Designing a minibinder against a nuclear transport factor 2 family protein

A surface that mixes oily and charged side chains poses a problem of chemistry: a binder must cover the nonpolar groups without stranding the charged ones away from water. This site, on a nuclear transport factor 2 family protein from Flavobacteriaceae, offered phenylalanine, methionine, leucine and valine among lysines and glutamates. All structures and outcomes described here were computed, and none came from an experiment.

The target sequence was: MRKTLVTTLILLSQFVIAQTQKDSLQVKETVRKYIESFYLTQPEKGQESIHPLLAKRTIQEFADGSEFLKGMSFEEMNNLGKVFNAKGKYNKDSKKEIIILDMMDKTASVKLIAEGWVDYMHLGKINGKWKIINILWQISNK

The starting binder, 74 residues long, was: MERLDVKGHSEEERRKKLDELYEIVRKEIEEKKSKKGQVLLDAFKKLIDKALERGEPLTNFNFNLLYNVYDYLQ

Co-folded model of the target and the binder:
């Protein structure tokens, strides 16, 4: 009885560790598909990586220097993905450092360092799939 | 084509320059007979118009949407 209980507890702990590692890899893959969809002009993969209710926002300025929050919708992101790399500036080796800042079983916070900008992201696990739901971004500091 | 930096330009100047860029892109679409370019231009024009309706200024981001269509046509 004691040996069976200890063996069961060891197997349960191994299962939890494997699920955490799987989720971490899936979060990174979702973010990789997102950024590569812009670099490689693959908007369908971008659509798979983001939730239709995506809130993507950045701080911008009026002519007088006062500030506002500029947003972009799911549909606008899809259209941008079709032309983002039209000049051929980006490729598969363009900067895409993905840093998981923290995560739980259904939520994740990620920093994506891209080629010239940074995305701070929130992801959610919905029906077994990790989707990007929030992005706050800015041009990289020089 | 060299991209405009809108910093230092009034909103009136930005609107005039955006109209000029829009016409450049529209003419390029006509010359290239690009149906996909037209769809993209219409979508981005709608996005820009909605932003203006909200009282947002024209920014480099708005101009870059049109520049990206131009680059796509090349």
């Amino acid at each position: 009885m004691r040996k069976t209980l200890v063996t069961t507890l060891i197997l349960l702990s191994q299962f939890v560790i494997a699920q955490t590692q799987k989720d971490s890899l899936q979060v990174k893959e979702t973010v990789r598909k997102y950024i590569e969809s812009f670099y490689l002009t693959q908007p369908e993969k971008g659509q798979e990586s983001i939730h239709p209710l995506l809130a993507k926002r950045t701080i911008q300025e009026f002519a007088d220097g006062s500030e506002f929050l500029k947003g972009m919708s799911f549909e606008e992101m899809n259209n941008l993905g079709k032309v983002f790399n039209a000049k051929g500036k980006y490729n598969k080796d363009s900067k895409k450092e993905i840093i998981i800042l923290d995560m739980m079983d259904k939520t994740a916070s990620v920093k994506l360092i891209a080629e010239g900008w940074v995305d701070y992201m929130h992801l959610g696990k919905i029906n077994g799939k990790w989707k990007i739901i929030n992005i706050l971004w800015q041009i990289s500091n020089k | 084509m060299e991209r405009l930096d809108v910093k230092g330009h009034s909103e009136e100047e930005r609107r005039k320059k955006l109209d000029e860029l829009y016409e450049i892109v529209r003419k390029e679409i006509e010359e290239k007979k690009s149906k996909k370019g037209q769809v993209l231009l219409d979508a981005f024009k709608k996005l820009i118009d909605k932003a203006l309706e909200r009282g947002e200024p024209l920014t480099n981001f708005n101009f870059n949407l049109l520049y990206n269509v131009y680059d796509y046509l090349q």

At the outset, the binder's second and third helices lay mainly against a target helix that included Glu76, Asn79, Leu80 and Val83. The loop joining them rested on target strands bearing Phe62, Phe68 and Lys70. Each candidate was made from, and compared with, the best design so far, called the baseline.

The first candidate carried alanine in place of Glu53, a second-helix residue with no steady target contact. In the presence of this edit, predicted binding appeared essentially unaffected, and the baseline stood. Alanine made no contact either, suggesting that the interface had little use for this side chain.

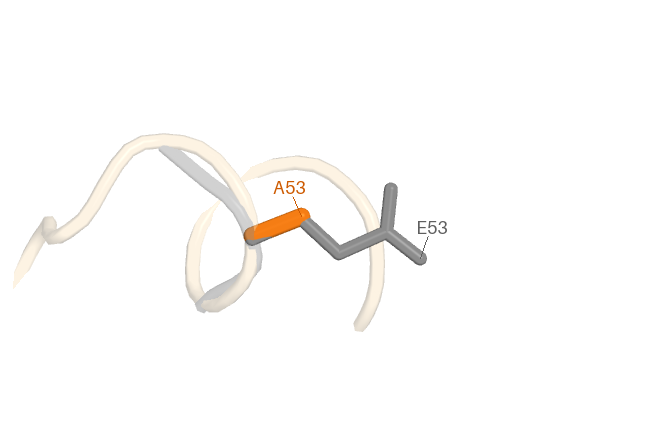
Alanine in place of Glu53, with the old side chain gray and the new one orange; target residues, blue in these close-ups, are too distant to be drawn here. These views use one predicted model apiece and draw its polar contacts as dashes; the text counts only contacts that most of the models share.

Next came alanine in place of Thr59, a loop residue that packed against target Phe68. When introduced into the binder, it had little effect on predicted binding and was not kept. Alanine only grazed target Gln60, and the pose shifted: binder Arg14 left target Ala63, while binder Ala43 met target Asn79 and Lys82. Gains and losses may have roughly balanced.

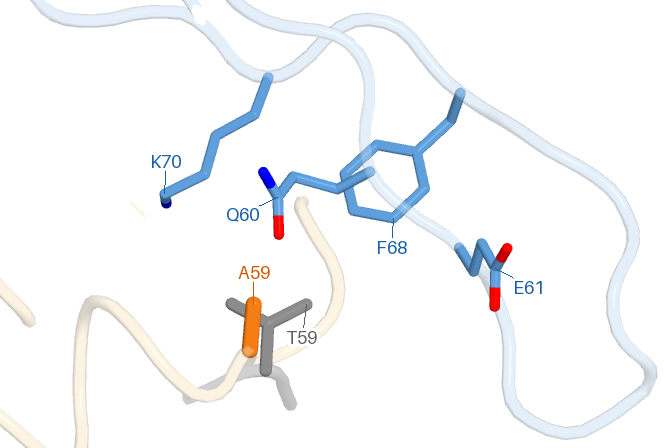
Alanine in place of Thr59, with target Gln60, Glu61, Phe68 and Lys70.

Another candidate had alanine in place of Arg14, which reached from the first helix to target Ala63. The computed binding outlook was strongly negative, and the edit was dropped. No reliable pose emerged. The Ala63 contact hardly explained this, since the previous candidate had lost it without penalty; arginine may also have supported the binder's own fold.

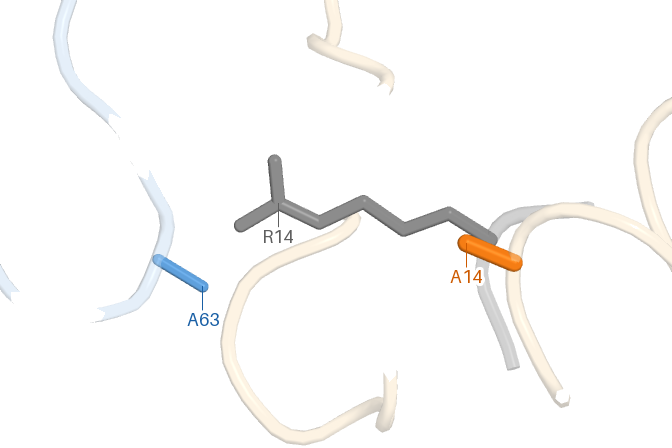
Alanine in place of Arg14, with target Ala63.

Arginine was then put in place of Asn62, a third-helix residue that just brushed target Lys70. The binder bearing it underperformed the baseline in the predictions and was set aside. The model could not place it with confidence, perhaps because a positive side chain was unwelcome beside the target's lysine.

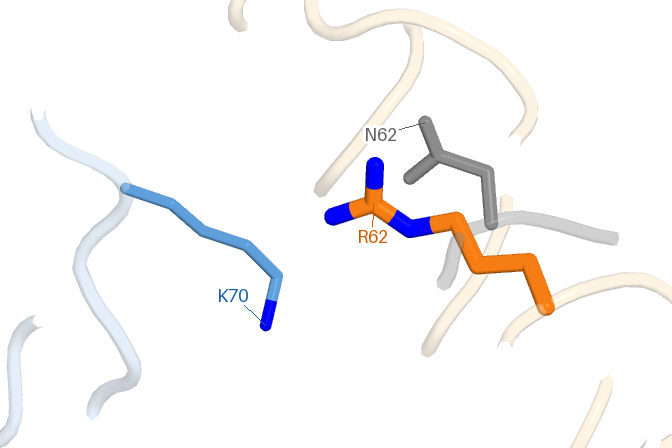
Arginine in place of Asn62, with target Lys70.

The next edit was methionine in place of Phe44, which lay in the second helix against target Asn79, Leu80 and Val83. With methionine there, affinity was predicted to fall, so phenylalanine stayed. The pose was uncertain. A flexible chain may have been a poor substitute for a rigid ring, either against the target or within the binder.

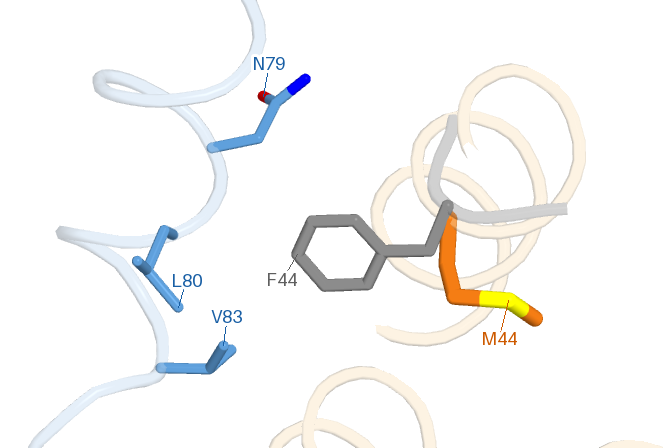
Methionine in place of Phe44, laid onto the earlier design's pose, with target Asn79, Leu80 and Val83.

Tryptophan was tried in place of Asn62, the residue at the fringe of target Lys70. In its presence, predicted binding appeared enhanced, and this candidate became the baseline. The ring touched target Lys70 and Met72 only lightly, but the pose moved. Binder Leu40 traded target Lys82 for Ala86, binder Ala43 took up Lys82, and binder Phe44 left target Asn79 and Leu80. A large neutral ring, unlike arginine, may have favored this seating without adding charge near the lysine.

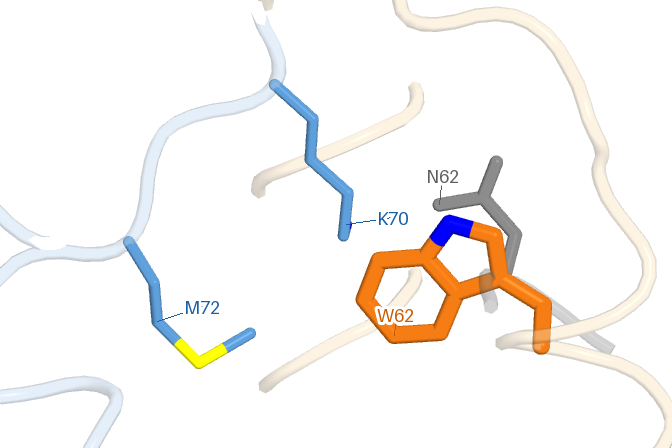
Tryptophan in place of Asn62, with target Lys70 and Met72.

The following candidate carried valine in place of Pro57, the loop residue packed against target Phe62 and Phe68. The edit severely impaired predicted binding and was discarded. No dependable pose was found. Valine is also small and nonpolar, so the likely loss was proline's ring, which restrains the backbone and fits well against aromatic faces.

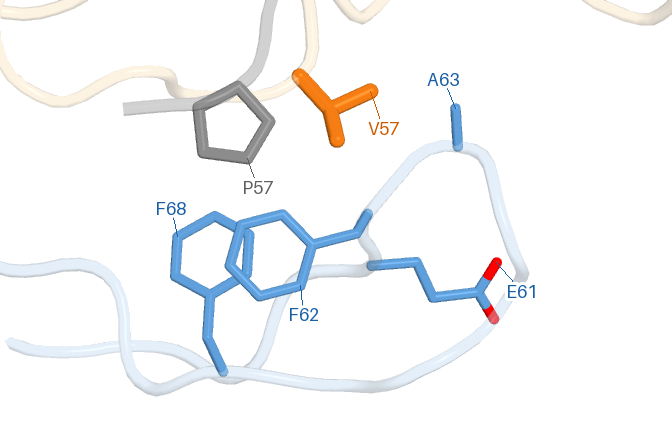
Valine in place of Pro57, with target Glu61, Phe62, Ala63 and Phe68.

Two edits then came together: arginine in place of Lys50, which leaned on target Glu76 from the second helix, and phenylalanine in place of Trp62, which skimmed target Lys70 and Met72. The computed outlook was neutral, and neither was adopted. Arg50 stayed against Glu76 and formed a salt bridge with target Glu75, while the new phenylalanine packed on Lys70. However, binder Thr59 lost its hydrogen bond to target Gln60 and its packing on Phe68, possibly offsetting those gains.

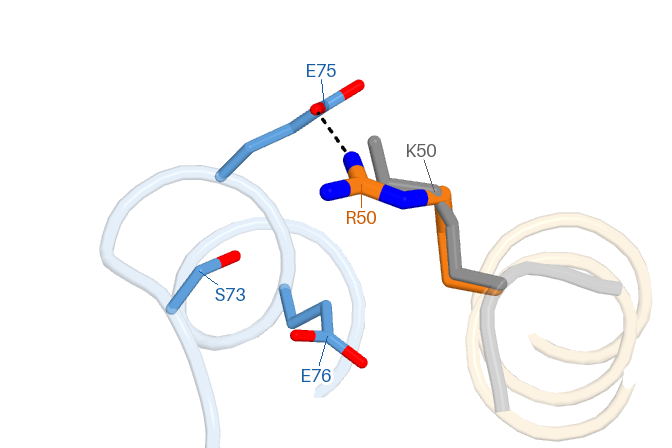
Arginine in place of Lys50, with target Ser73, Glu75 and Glu76.

Another pair put serine in place of Ala51, a second-helix residue without steady contact, and leucine in place of Thr59, which in this baseline hydrogen-bonded to target Gln60 and packed against it and Phe68. The binder bearing both was predicted to outperform the baseline and replaced it. Ser51 accepted a hydrogen bond from target Lys70, and Leu59 lay against that lysine and Gln60, although binder Glu56 and Phe61 no longer packed on Lys70. Lysine has a greasy stem and a charged tip, and the pair plausibly suited both, but neither edit could be credited alone.

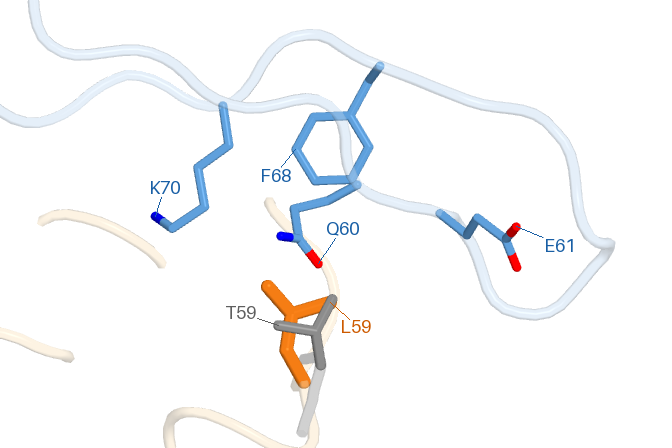
Leucine in place of Thr59, with target Gln60, Glu61, Phe68 and Lys70.

Phenylalanine was next put in place of Leu18, a first-helix residue with no lasting target contact. Affinity was predicted to rise, and the edit joined the baseline. Phe18 did not engage the target either, but binder Glu11 now packed against target Ala63 and hydrogen-bonded to its backbone. The larger side chain may have acted indirectly, by adjusting how the first helix sat.

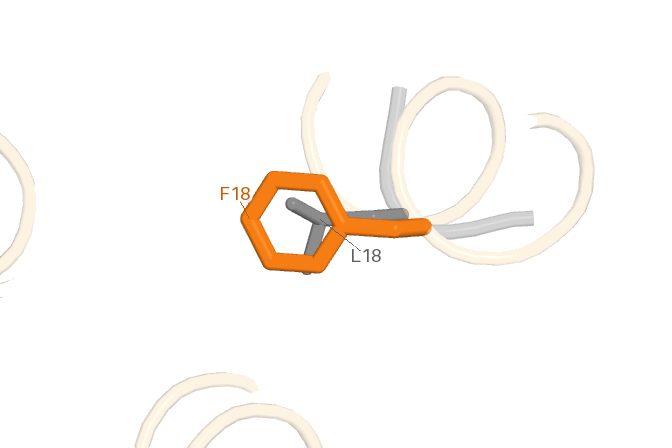
Phenylalanine in place of Leu18, with no target residue near enough to be drawn.

The next candidate had tyrosine in place of Glu56, a loop residue that rested on target Phe68 and formed a salt bridge with Lys70. In its presence, predicted binding appeared diminished, and glutamate was retained. Tyrosine packed against both residues and hydrogen-bonded to the backbone of target Gly71, but the salt bridge was gone, as was the bond from binder Ser51 to Lys70. Extra packing apparently did not repay leaving the lysine's charge without these partners.

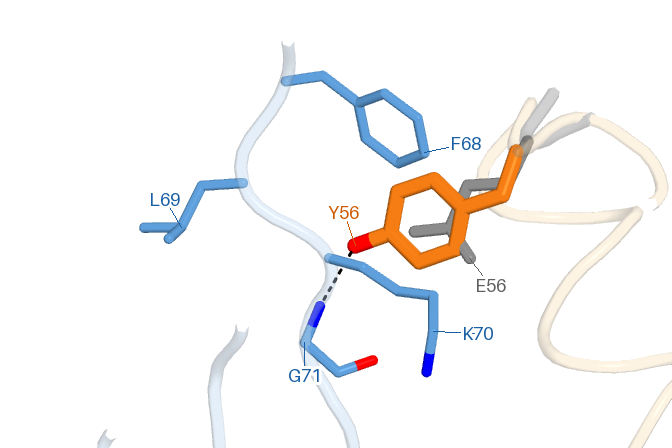
Tyrosine in place of Glu56, with target Phe68, Leu69, Lys70 and Gly71.

Tryptophan in place of Leu59, which lay against target Gln60 and Lys70, was combined with leucine in place of Tyr72, a third-helix residue by then only grazing target Ala86. Together they greatly impaired predicted binding and were dropped. Trp59 kept leucine's partners and reached target Trp137, Leu72 still grazed Ala86, and binder Asp71 gained a salt bridge with target Lys87. These contacts did not account for the decline, which could have come from either edit.

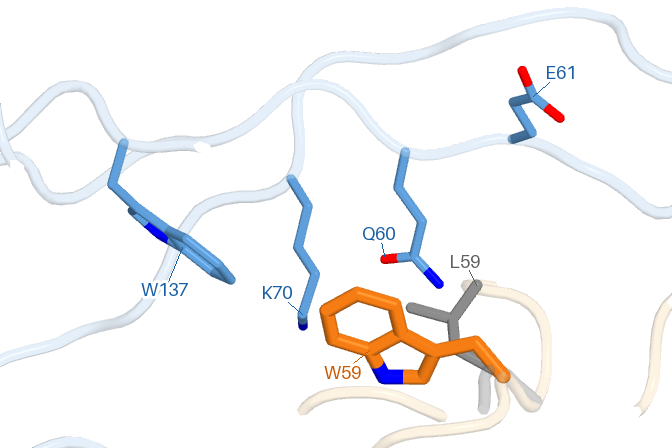
Tryptophan in place of Leu59, with target Gln60, Glu61, Lys70 and Trp137.

Histidine was tried in place of Asn68, which now packed against target Lys87 from the third helix. The computed outlook was negative, so asparagine remained. Histidine kept that contact, and binder Arg3 moved away from the like charge of Lys87. Neither observation explained the result.

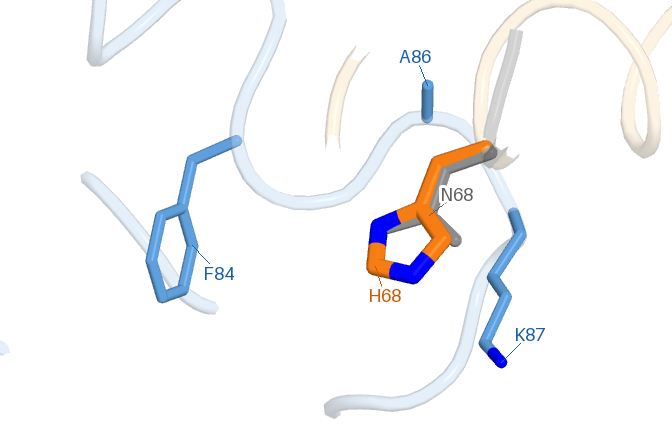
Histidine in place of Asn68, with target Phe84, Ala86 and Lys87.

Phenylalanine was then put in place of Pro57, beside the rings of target Phe62 and Phe68. This binder fell far short of the baseline in the predictions and was not pursued. As with valine, no trustworthy pose appeared. That both a small and a large nonpolar replacement fared badly suggested a need for proline's particular shape and backbone restraint.

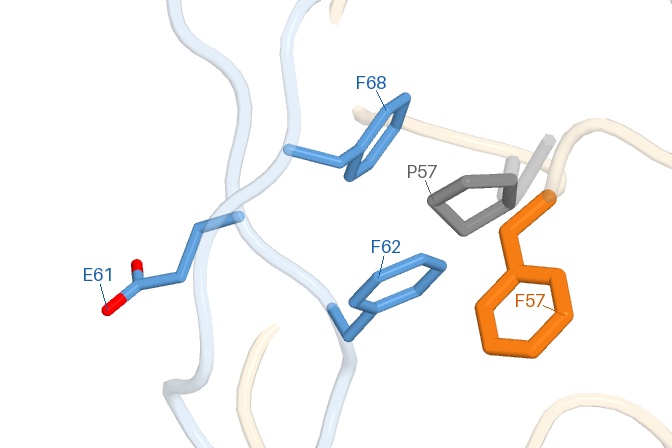
Phenylalanine in place of Pro57, with target Glu61, Phe62 and Phe68.

One candidate combined methionine in place of Arg3, near the like charge of target Lys87, with asparagine in place of Leu40, which covered target Val83 and Ala86 from the second helix. Affinity was predicted to fall sharply, and both edits were rejected. Met3 made no steady contact, Asn40 kept only Val83, and binder Glu11 and Arg14 lost target Ala63. A polar amide on a nonpolar patch was a plausible cause, though the edits were not tested separately.

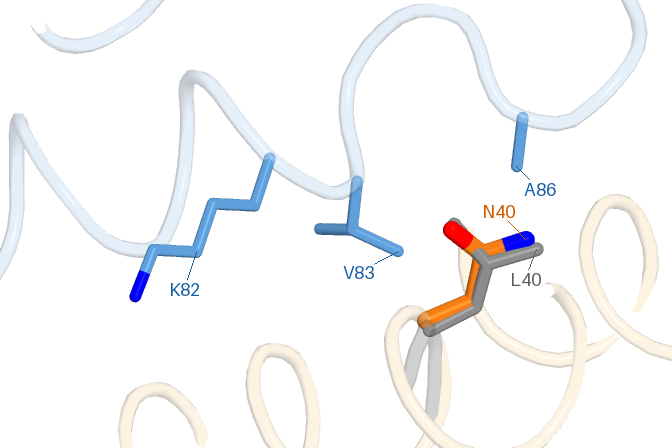
Asparagine in place of Leu40, with target Lys82, Val83 and Ala86.

Glutamine was introduced in place of Leu65, a third-helix residue in light contact with target Leu80, Val83 and Phe84. In its presence, predicted binding appeared greatly diminished, and leucine was kept. Glutamine still brushed Val83 and Phe84, and binder Asp71 gained a salt bridge with target Lys87. The likely cost was placing an amide in oily surroundings with few hydrogen-bonding partners.

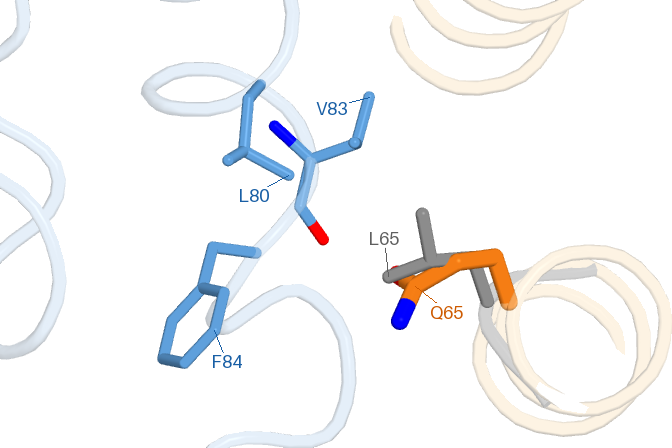
Glutamine in place of Leu65, with target Leu80, Val83 and Phe84.

Valine in place of Leu47, which spanned target Met72, Glu76 and Leu80 from the second helix, was paired with tyrosine in place of Leu59, the neighbor of target Gln60 and Lys70. The pair strongly impaired predicted binding, leaving the baseline unchanged. Val47 touched target Asn79 and Leu80 but no longer Met72 or Glu76, while Tyr59 kept leucine's partners. Valine's shorter reach, its poorer fit in helices, or tyrosine's bulk could each have contributed.

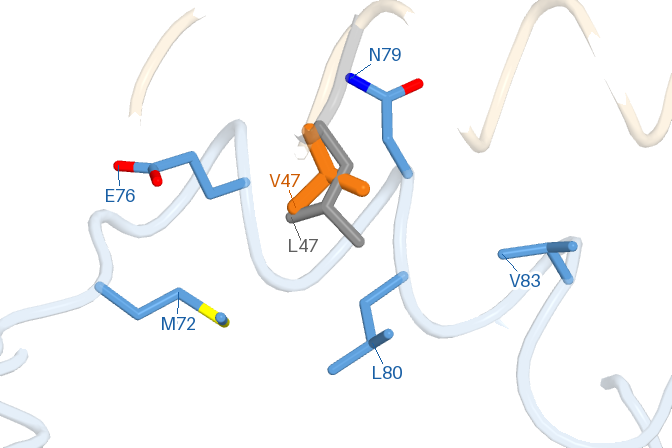
Valine in place of Leu47, with target Met72, Glu76, Asn79, Leu80 and Val83.

The best design overall therefore carried phenylalanine in place of Leu18, serine in place of Ala51, leucine in place of Thr59 and tryptophan in place of Asn62. It was predicted to bind far better than the starting binder, with a confidently modelled interface.

Its sequence was: MERLDVKGHSEEERRKKFDELYEIVRKEIEEKKSKKGQVLLDAFKKLIDKSLERGEPLLNFWFNLLYNVYDYLQ

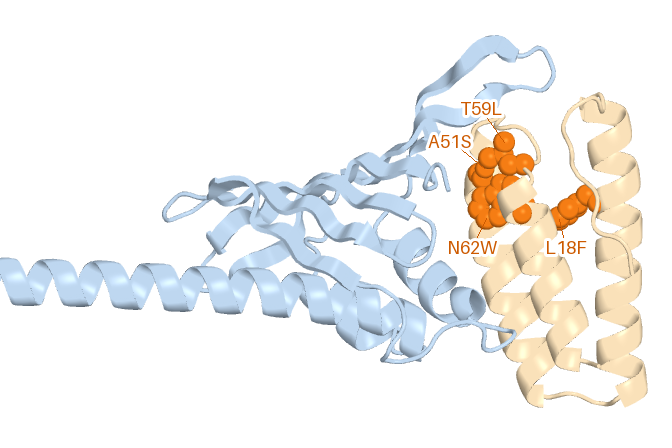
The final complex, with the target pale blue, the binder pale orange and the side chains that differ from the start as orange spheres.

On the target's strands, the predictions favored a binder with Pro57 against target Phe62 and Phe68, and with partners for both parts of target Lys70: acidic Glu56 and the hydroxyl of Ser51 for its tip, and Leu59 alongside. A neutral aromatic ring suited nearby binder position 62. On the target's helix they favored nonpolar cover, with binder Leu47 and Phe61 at Leu80, Leu40 at Val83 and Ala86, and Leu65 close by, while binder Arg54 paired with target Glu76. Binder Arg14 and Phe18 were preferred in the first helix, which met target Ala63, and Phe44 and Asn68 were better left alone.

The predictions argued against replacing the loop proline, removing the acid beside target Lys70, or setting arginine at binder position 62. They also disfavored a polar side chain at binder position 65 and, on the weaker evidence of paired edits, a polar one at 40, a shorter one at 47 or a large ring at 59.